Sequence changes in a minibinder against the CI-like repressor

The target is the CI-like repressor: MVDKEKHVLIGQRIKKLRELKNIEQSELAEMLGYKSQSTISKWESGVNLPTGKKLIALAKIFNTSTNDILGIEKPVKEEYTTSDLRKMAENAKTFDGKPLNEKDIEAIQNIIEIYLKGRL

The starting binder is: SKREERRLKRKARRLVRKLMRTVRKYLTVVRQYQAALALRKIIIEFGNDEEMLRAVEKELRELEAEGREYLDEIRALIAQIEETLAQIEAVQNQ

Modelled complex:
Amino acid sequence: MVDKEKHVLIGQRIKKLRELKNIEQSELAEMLGYKSQSTISKWESGVNLPTGKKLIALAKIFNTSTNDILGIEKPVKEEYTTSDLRKMAENAKTFDGKPLNEKDIEAIQNIIEIYLKGRL
Amino acid sequence: SKREERRLKRKARRLVRKLMRTVRKYLTVVRQYQAALALRKIIIEFGNDEEMLRAVEKELRELEAEGREYLDEIRALIAQIEETLAQIEAVQNQ
């Protein structure tokens, strides 16, 4: 019963966010590449949970964070810039054990700088 | 020659644009992976539904594989771009 309650709360949050954007279930399904609204309906009822890929897509559509959708408190806001590659690479260390290392980040930054300065 | 310099610069620009696209794709996979980890924690903490757990663990493995492919591609592109830049410099010094 406890697990069903959390899943229902996540679903209710998805529904609330969709309705705040004035998006129908069928429209949201189309935005996400589904042929019918049945997947959206199952999420909103708590029968299923979205995948990680779909959570990122939902957060983008709703202009919010995945933590907001999941009802998880997060003290650090979700901000990103192309200049923050080091922070993102450090987060990737938990990813697969082969993150972008400092050499990779420096090389990418140097290459992009040359490109942006019109040297190419 | 000037013709070769222009050709190498076109190649470098193409490779840099591909590098930027691939880095963005890699970072998106990393974010998807972190979201899937949060989902896994919720599933375990709130009832540990075996079917849902198998599904999220399958997604995690797929995202790891996808991320490794992008990472390998990023490193290959860095090497190709650095080689092309060295070739441009060599032509410019002649």

All structures and binding outcomes described here are computed predictions, not measurements.

Trial 1. The binder changes are I to V at position 42 and R to D at position 75. I42 rests against target K6, I10 and L70, while R75 forms a salt bridge with target D104 and a hydrogen bond to the P99 backbone. With both changes in place, the target is predicted to be engaged far worse than by the starting design, which remains the reference, the best design so far. No reliable pose emerges. Aspartate may repel target D104, though the shorter valine could also contribute.

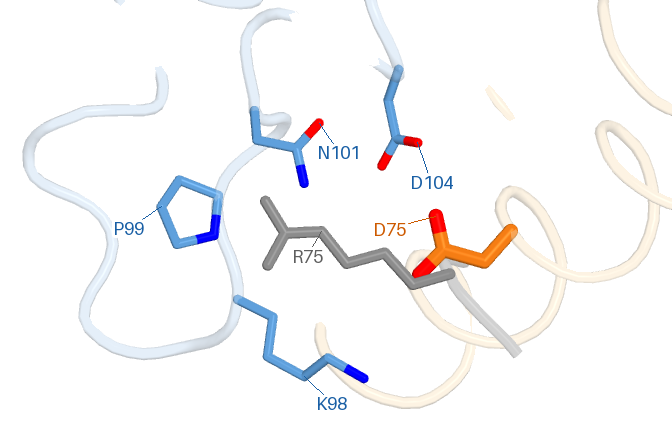
R to D at binder position 75 near target P99 and D104, with the old side chain gray, the new one orange and target residues blue. Each close-up shows one of several predicted models, with close polar atoms joined by dashes; the description keeps to bonds found in a majority of the models.

Trial 2. The changes are M to Q at position 52 and L to A at position 71. M52 touches target H7 and N48, and L71 touches target K98 and L100. The modelled interaction is favored in this variant, which becomes the reference. Q52 hydrogen-bonds to target H7 and the V47 backbone, while A71 keeps only L100. An amide probably suits these polar partners better than methionine, but the credit cannot be divided between the changes.

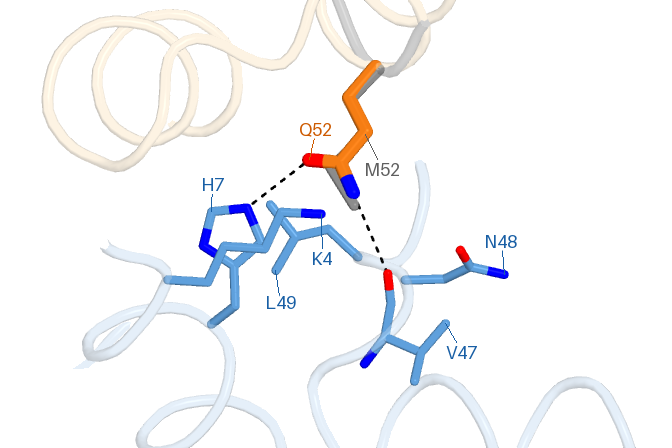
M to Q at binder position 52, with target H7, V47 and N48.

Trial 3. M to W at position 20 accompanies E to W at position 66. M20 lies against target I112 and Y115, and E66 pairs with target K53. The predicted effect on binding is unfavorable, so the reference stands. W20 keeps I112 but loses Y115, and W66 finds no stable partner. Poorer packing, the lost salt bridge or both may be responsible.

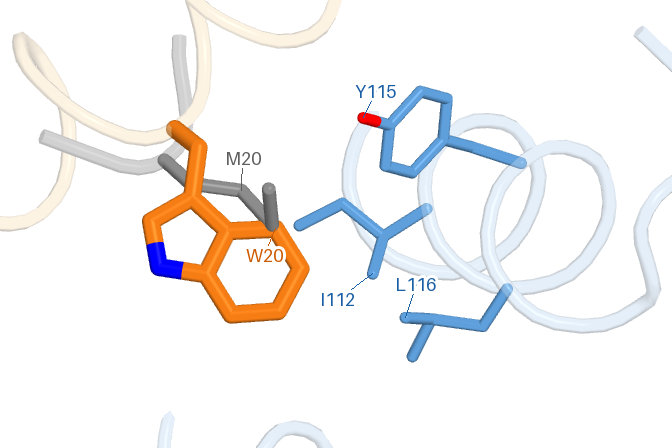
M to W at binder position 20, with target I112 and Y115.

Trial 4. Next come L to F at position 27 and E to A at position 64. L27 contacts target M88, while E64 only grazes target F95. Binding after these changes is predicted to be stronger, and both enter the reference. F27 reaches target L85, M88 and L100, A64 stays peripheral, and binder Y26 gains a hydrogen bond to the target L100 backbone. The ring plausibly fills this hydrophobic patch better, although removing an acid near target D96 could also help.

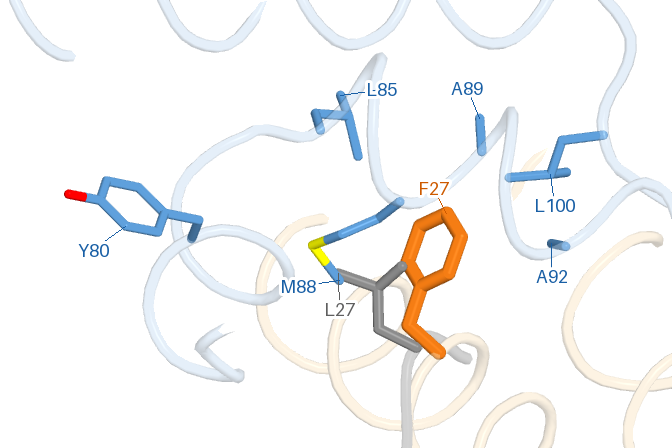
L to F at binder position 27, with target L85, M88 and L100.

Trial 5. The binder is changed from L to F at position 39, where leucine nestles among target L49, T51 and L55. What follows is a predicted impairment of binding, and leucine stays. F39 retains only L55, and binder Q32 and A35 lose target K53 and G52, respectively. The ring seems too bulky here and may displace this stretch of the binder's first helix.

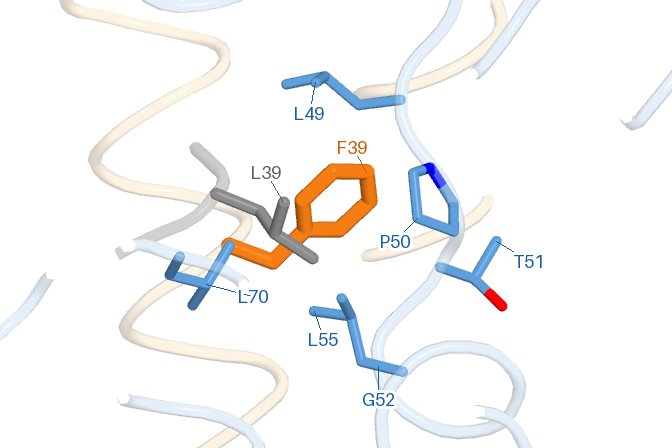
L to F at binder position 39, with target L49, T51 and L55.

Trial 6. F to I at position 27 comes with R to K at position 75. F27 contacts target L85, M88 and L100, and R75 bonds to target D104 and the P99 backbone. For predicted binding the pair is harmful, and neither is kept. I27 touches target Y80 and M88, giving up L85 and L100, while K75 keeps the backbone bond but loses the salt bridge. Preserving hydrophobicity and charge is apparently not enough when the shapes differ.

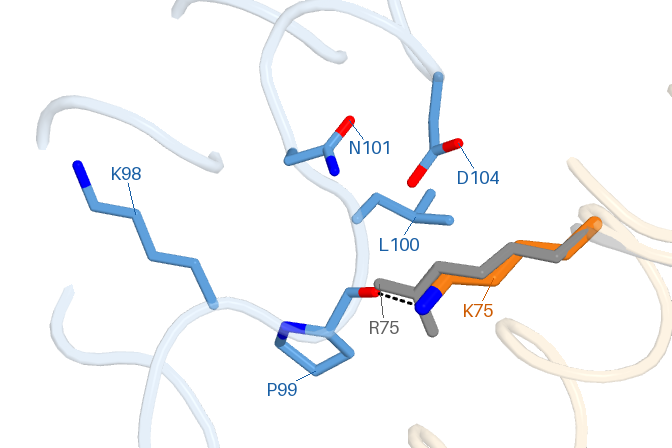
R to K at binder position 75, with target P99, L100 and D104.

Trial 7. The changes are E to M at position 66 and I to E at position 81, both in the second helix. E66 pairs with target K53, and I81 touches target I111. The target is expected to be engaged worse than by the reference, which is retained. M66 makes no lasting contact, and binder L63 also loses K53. E81 still meets I111, but a charge against a hydrophobic side chain is probably costly, as is perhaps the missing salt bridge.

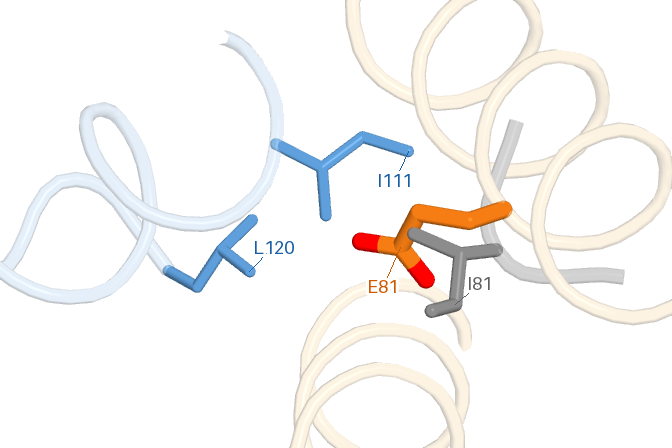
I to E at binder position 81, with target I111 and L120.

Trial 8. A to L at position 12 joins F to W at position 46. A12 touches target L120, and F46, in the loop between the binder's helices, touches target K6. The computed interaction is disfavored, leaving the reference unchanged. Both contacts survive and W46 adds target D3, so the contacts do not explain the result.

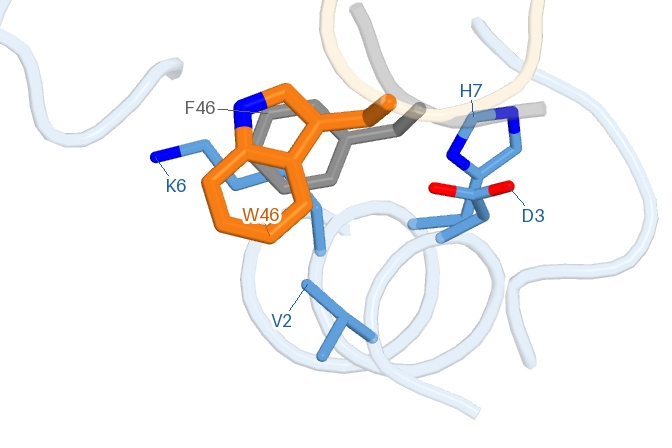
F to W at binder position 46, with target D3 and K6.

Trial 9. The change is F to D at position 46, where the ring leans on target K6. Its predicted effect on binding is favorable, and this variant becomes the reference. D46 sits against target K4 through H7, hydrogen-bonding to the backbone of E5, K6 and H7 and to the H7 side chain. Binder E45 also gains a salt bridge with target K6. A target helix begins here, and aspartate probably caps it by accepting bonds from the free backbone NH groups of its first turn.

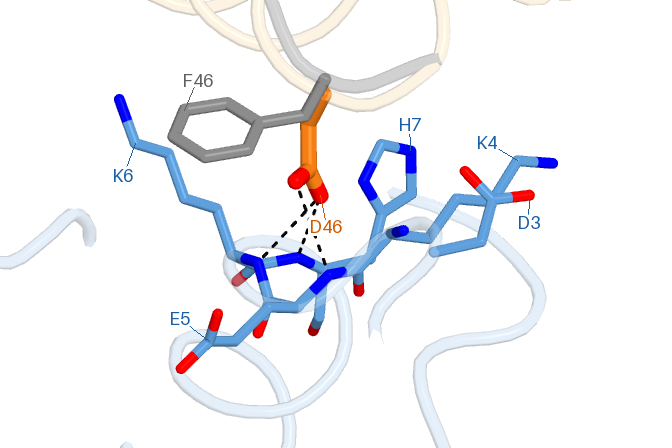
F to D at binder position 46, with target K4, E5, K6 and H7.

Trial 10. Q to E at position 32 is paired with L to I at position 39. Q32 touches target K53 and I56, and L39 touches target L49, T51 and L55. Predicted binding afterward is about the same, so the reference stays. Both positions keep their partners, and E32 adds a salt bridge to K53. Isoleucine seems an adequate substitute, and the bridge may only repay the cost of shedding water, though opposing effects could be cancelling.

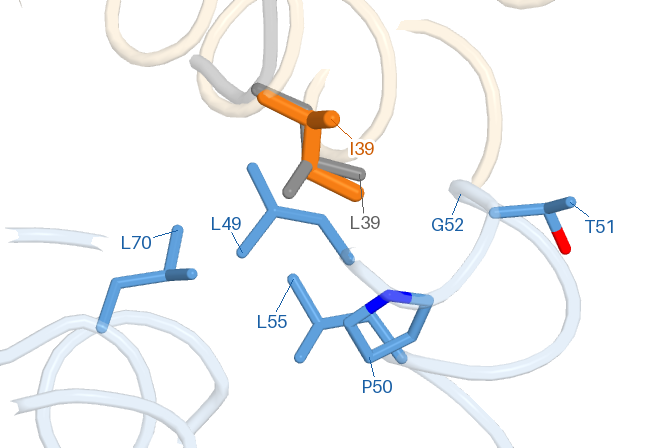
L to I at binder position 39, with target L49, T51 and L55.

Trial 11. The binder is changed from A to V at position 38, where alanine just brushes target L70 and I72. The modelled consequence is impaired binding, and alanine stays. V38 makes firmer contact with L70, but binder A35 loses target L55 and binder D49 loses target K4. The branched side chain may wedge the surfaces apart, and valine is also less suited to a helix.

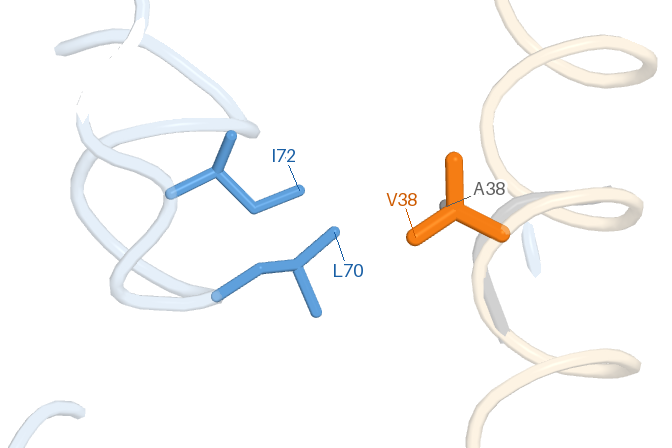
A to V at binder position 38, with target L70 and I72.

Trial 12. The changes are D to Y at position 46 and Q to S at position 52. D46 hydrogen-bonds to target E5, K6 and H7, and Q52 to target H7 and V47. For predicted binding this is very harmful, and the reference holds. The binder shifts, leaving Y46 without a consistent partner and S52 beside target G52, bonded to the K53 backbone. Losing the bonds around target H7 probably frees this end of the binder to move.

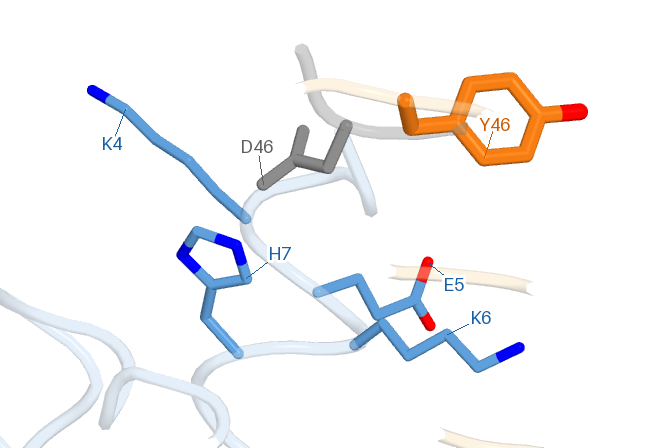
D to Y at binder position 46, with target E5, K6 and H7.

Trial 13. V to L at position 16 accompanies I to F at position 81. Both old residues touch target I111, and V16 also meets target Y115. With the pair in place, the target is predicted to be engaged less well, so neither is kept. L16 loses I111, F81 adds target L120, and binder R13 and R17 lose L120 and Y115, respectively. The larger side chains may crowd an already filled patch.

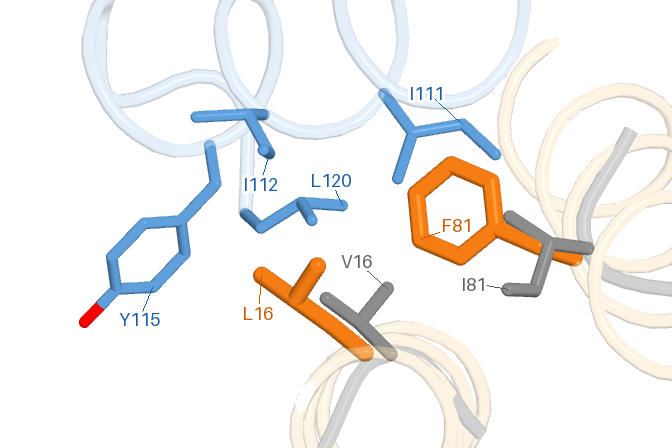
V to L at binder position 16 and I to F at position 81, with target I111, Y115 and L120.

Trial 14. Q to S at position 52 now comes with G to W at position 67. Q52 bonds to target H7 and V47, while G67 scarcely reaches target F95. The modelled interaction is strongly disfavored, and the reference remains. In a shifted pose, W67 lies against target F95 and P99, S52 bonds to the target K53 backbone, and binder V29 loses F95. Tryptophan may force the move, but serine is also present in the shifted pose of trial 12, so either change could be responsible.

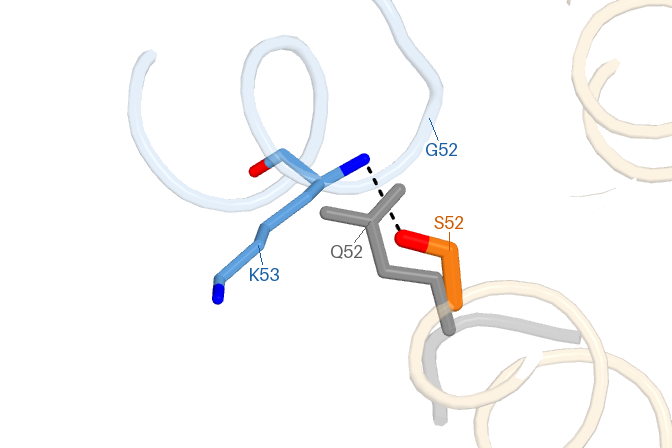
Q to S at binder position 52, with the old binder laid onto the new pose beside target G52 and K53.

Trial 15. The changes are V to Y at position 30 and E to P at position 59. V30 touches target A92 and F95, while E59 touches target T51 and bonds to the G52 and K53 backbone. The predicted effect is highly unfavorable, and both are dropped. Y30 keeps its partners and adds a bond to the target N91 backbone, but P59 holds no contact, and binder Q32 loses target K53 and I56. Proline removes hydrogen bonds and may distort the second helix, though tyrosine's bulk could matter too.

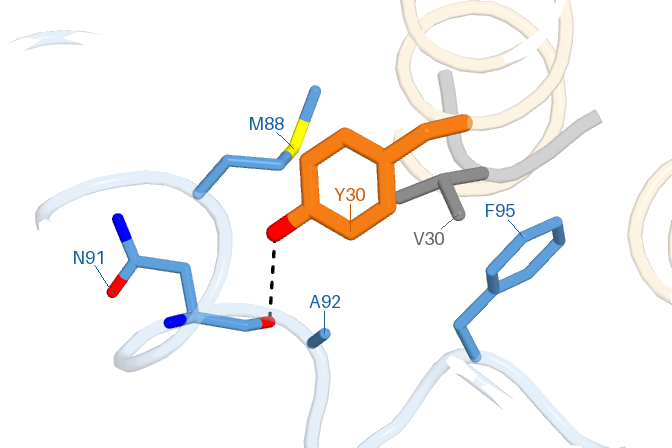
V to Y at binder position 30, with target N91, A92 and F95.

Trial 16. Q to E at position 32 joins Q to N at position 34. Q32 touches target K53 and I56, and Q34 bonds to the target N91 backbone. Computed binding after these changes is essentially the same, and the reference is kept. The old contacts persist, E32 adds a salt bridge with K53, and N34 adds a hydrogen bond to target T94. As in trial 10, extra polar contacts may merely replace bonds to water.

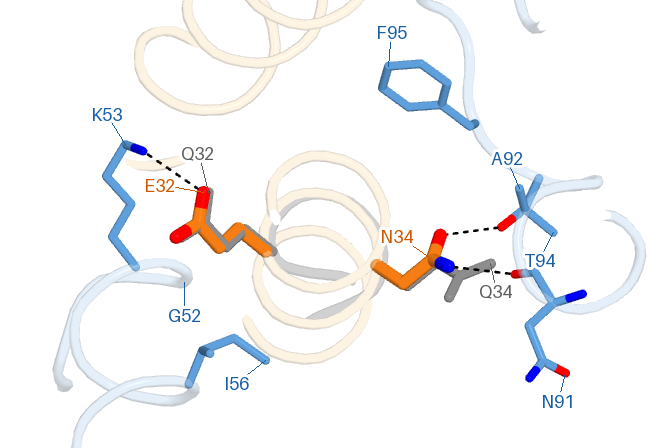
Q to E at binder position 32 and Q to N at position 34, with target K53, I56, N91 and T94.

Trial 17. The binder is changed from D to L at position 46, where aspartate bonds to target E5, K6 and H7. A large predicted impairment follows, and aspartate stays. L46 touches target D3 and K6 without hydrogen bonding, binder E45 loses its salt bridge, and binder I42 and I43 lose target I10 and L49, respectively. Leucine resembles aspartate in shape, which suggests that the carboxylate is what matters.

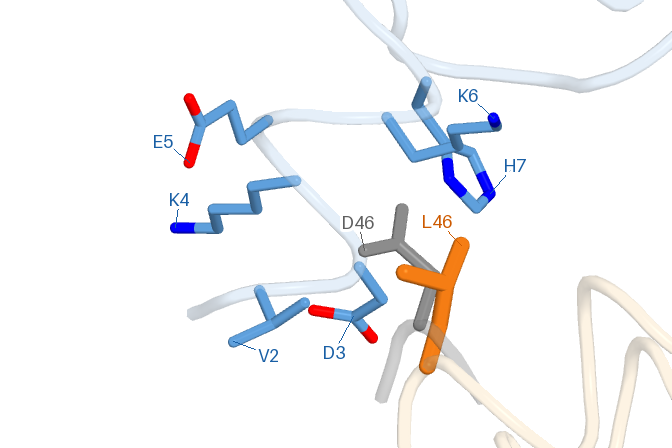
D to L at binder position 46, with target D3, E5, K6 and H7.

The best design overall is the one from trial 9, predicted to bind far better than the start and with a confidently modelled interface. It carries L to F at position 27, F to D at 46, M to Q at 52, E to A at 64 and L to A at 71.

Its sequence is: SKREERRLKRKARRLVRKLMRTVRKYFTVVRQYQAALALRKIIIEDGNDEEQLRAVEKELRELAAEGREYADEIRALIAQIEETLAQIEAVQNQ

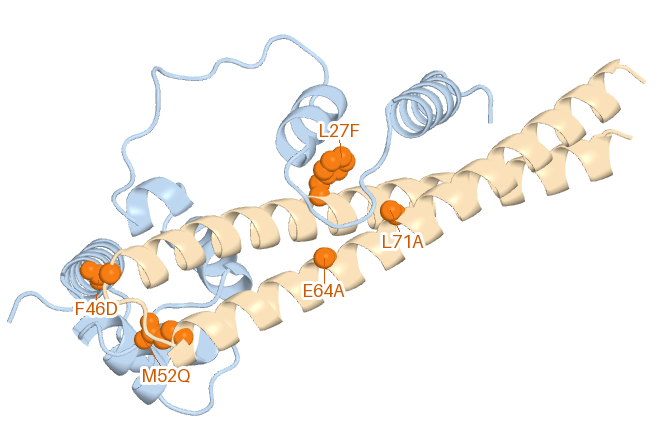
The final complex, with the target pale blue, the binder pale orange and side chains that differ from the start as orange spheres.

Where the target offers free backbone groups, the predictions favor polar binder side chains that can reach them. The clearest case is aspartate at position 46, facing target E5 to H7, the only gain traced to a single change. Binder Q52, E59 and R75 also bond to target backbone, and E66 and R75 pair with target K53 and D104, although the evidence for these comes from paired changes.

On the hydrophobic patches, the predictions favor matching the size of the space. That means phenylalanine at binder position 27 against target M88 and L100, leucine or perhaps isoleucine at 39, and alanine at 38. The best design also keeps binder V16, M20 and I81 around target I111, I112 and Y115, and binder Y26, V29, V30 and Y33 around target F95.

The predictions argue against hydrophobic residues at binder position 46 and extra bulk at 38 or 39. Less certainly, they disfavor serine at 52, proline at 59, acids at 75 or 81, and larger side chains at 16, 20, 30, 67 or 81. Added polar contacts at 32 and 34 bring no evident predicted gain.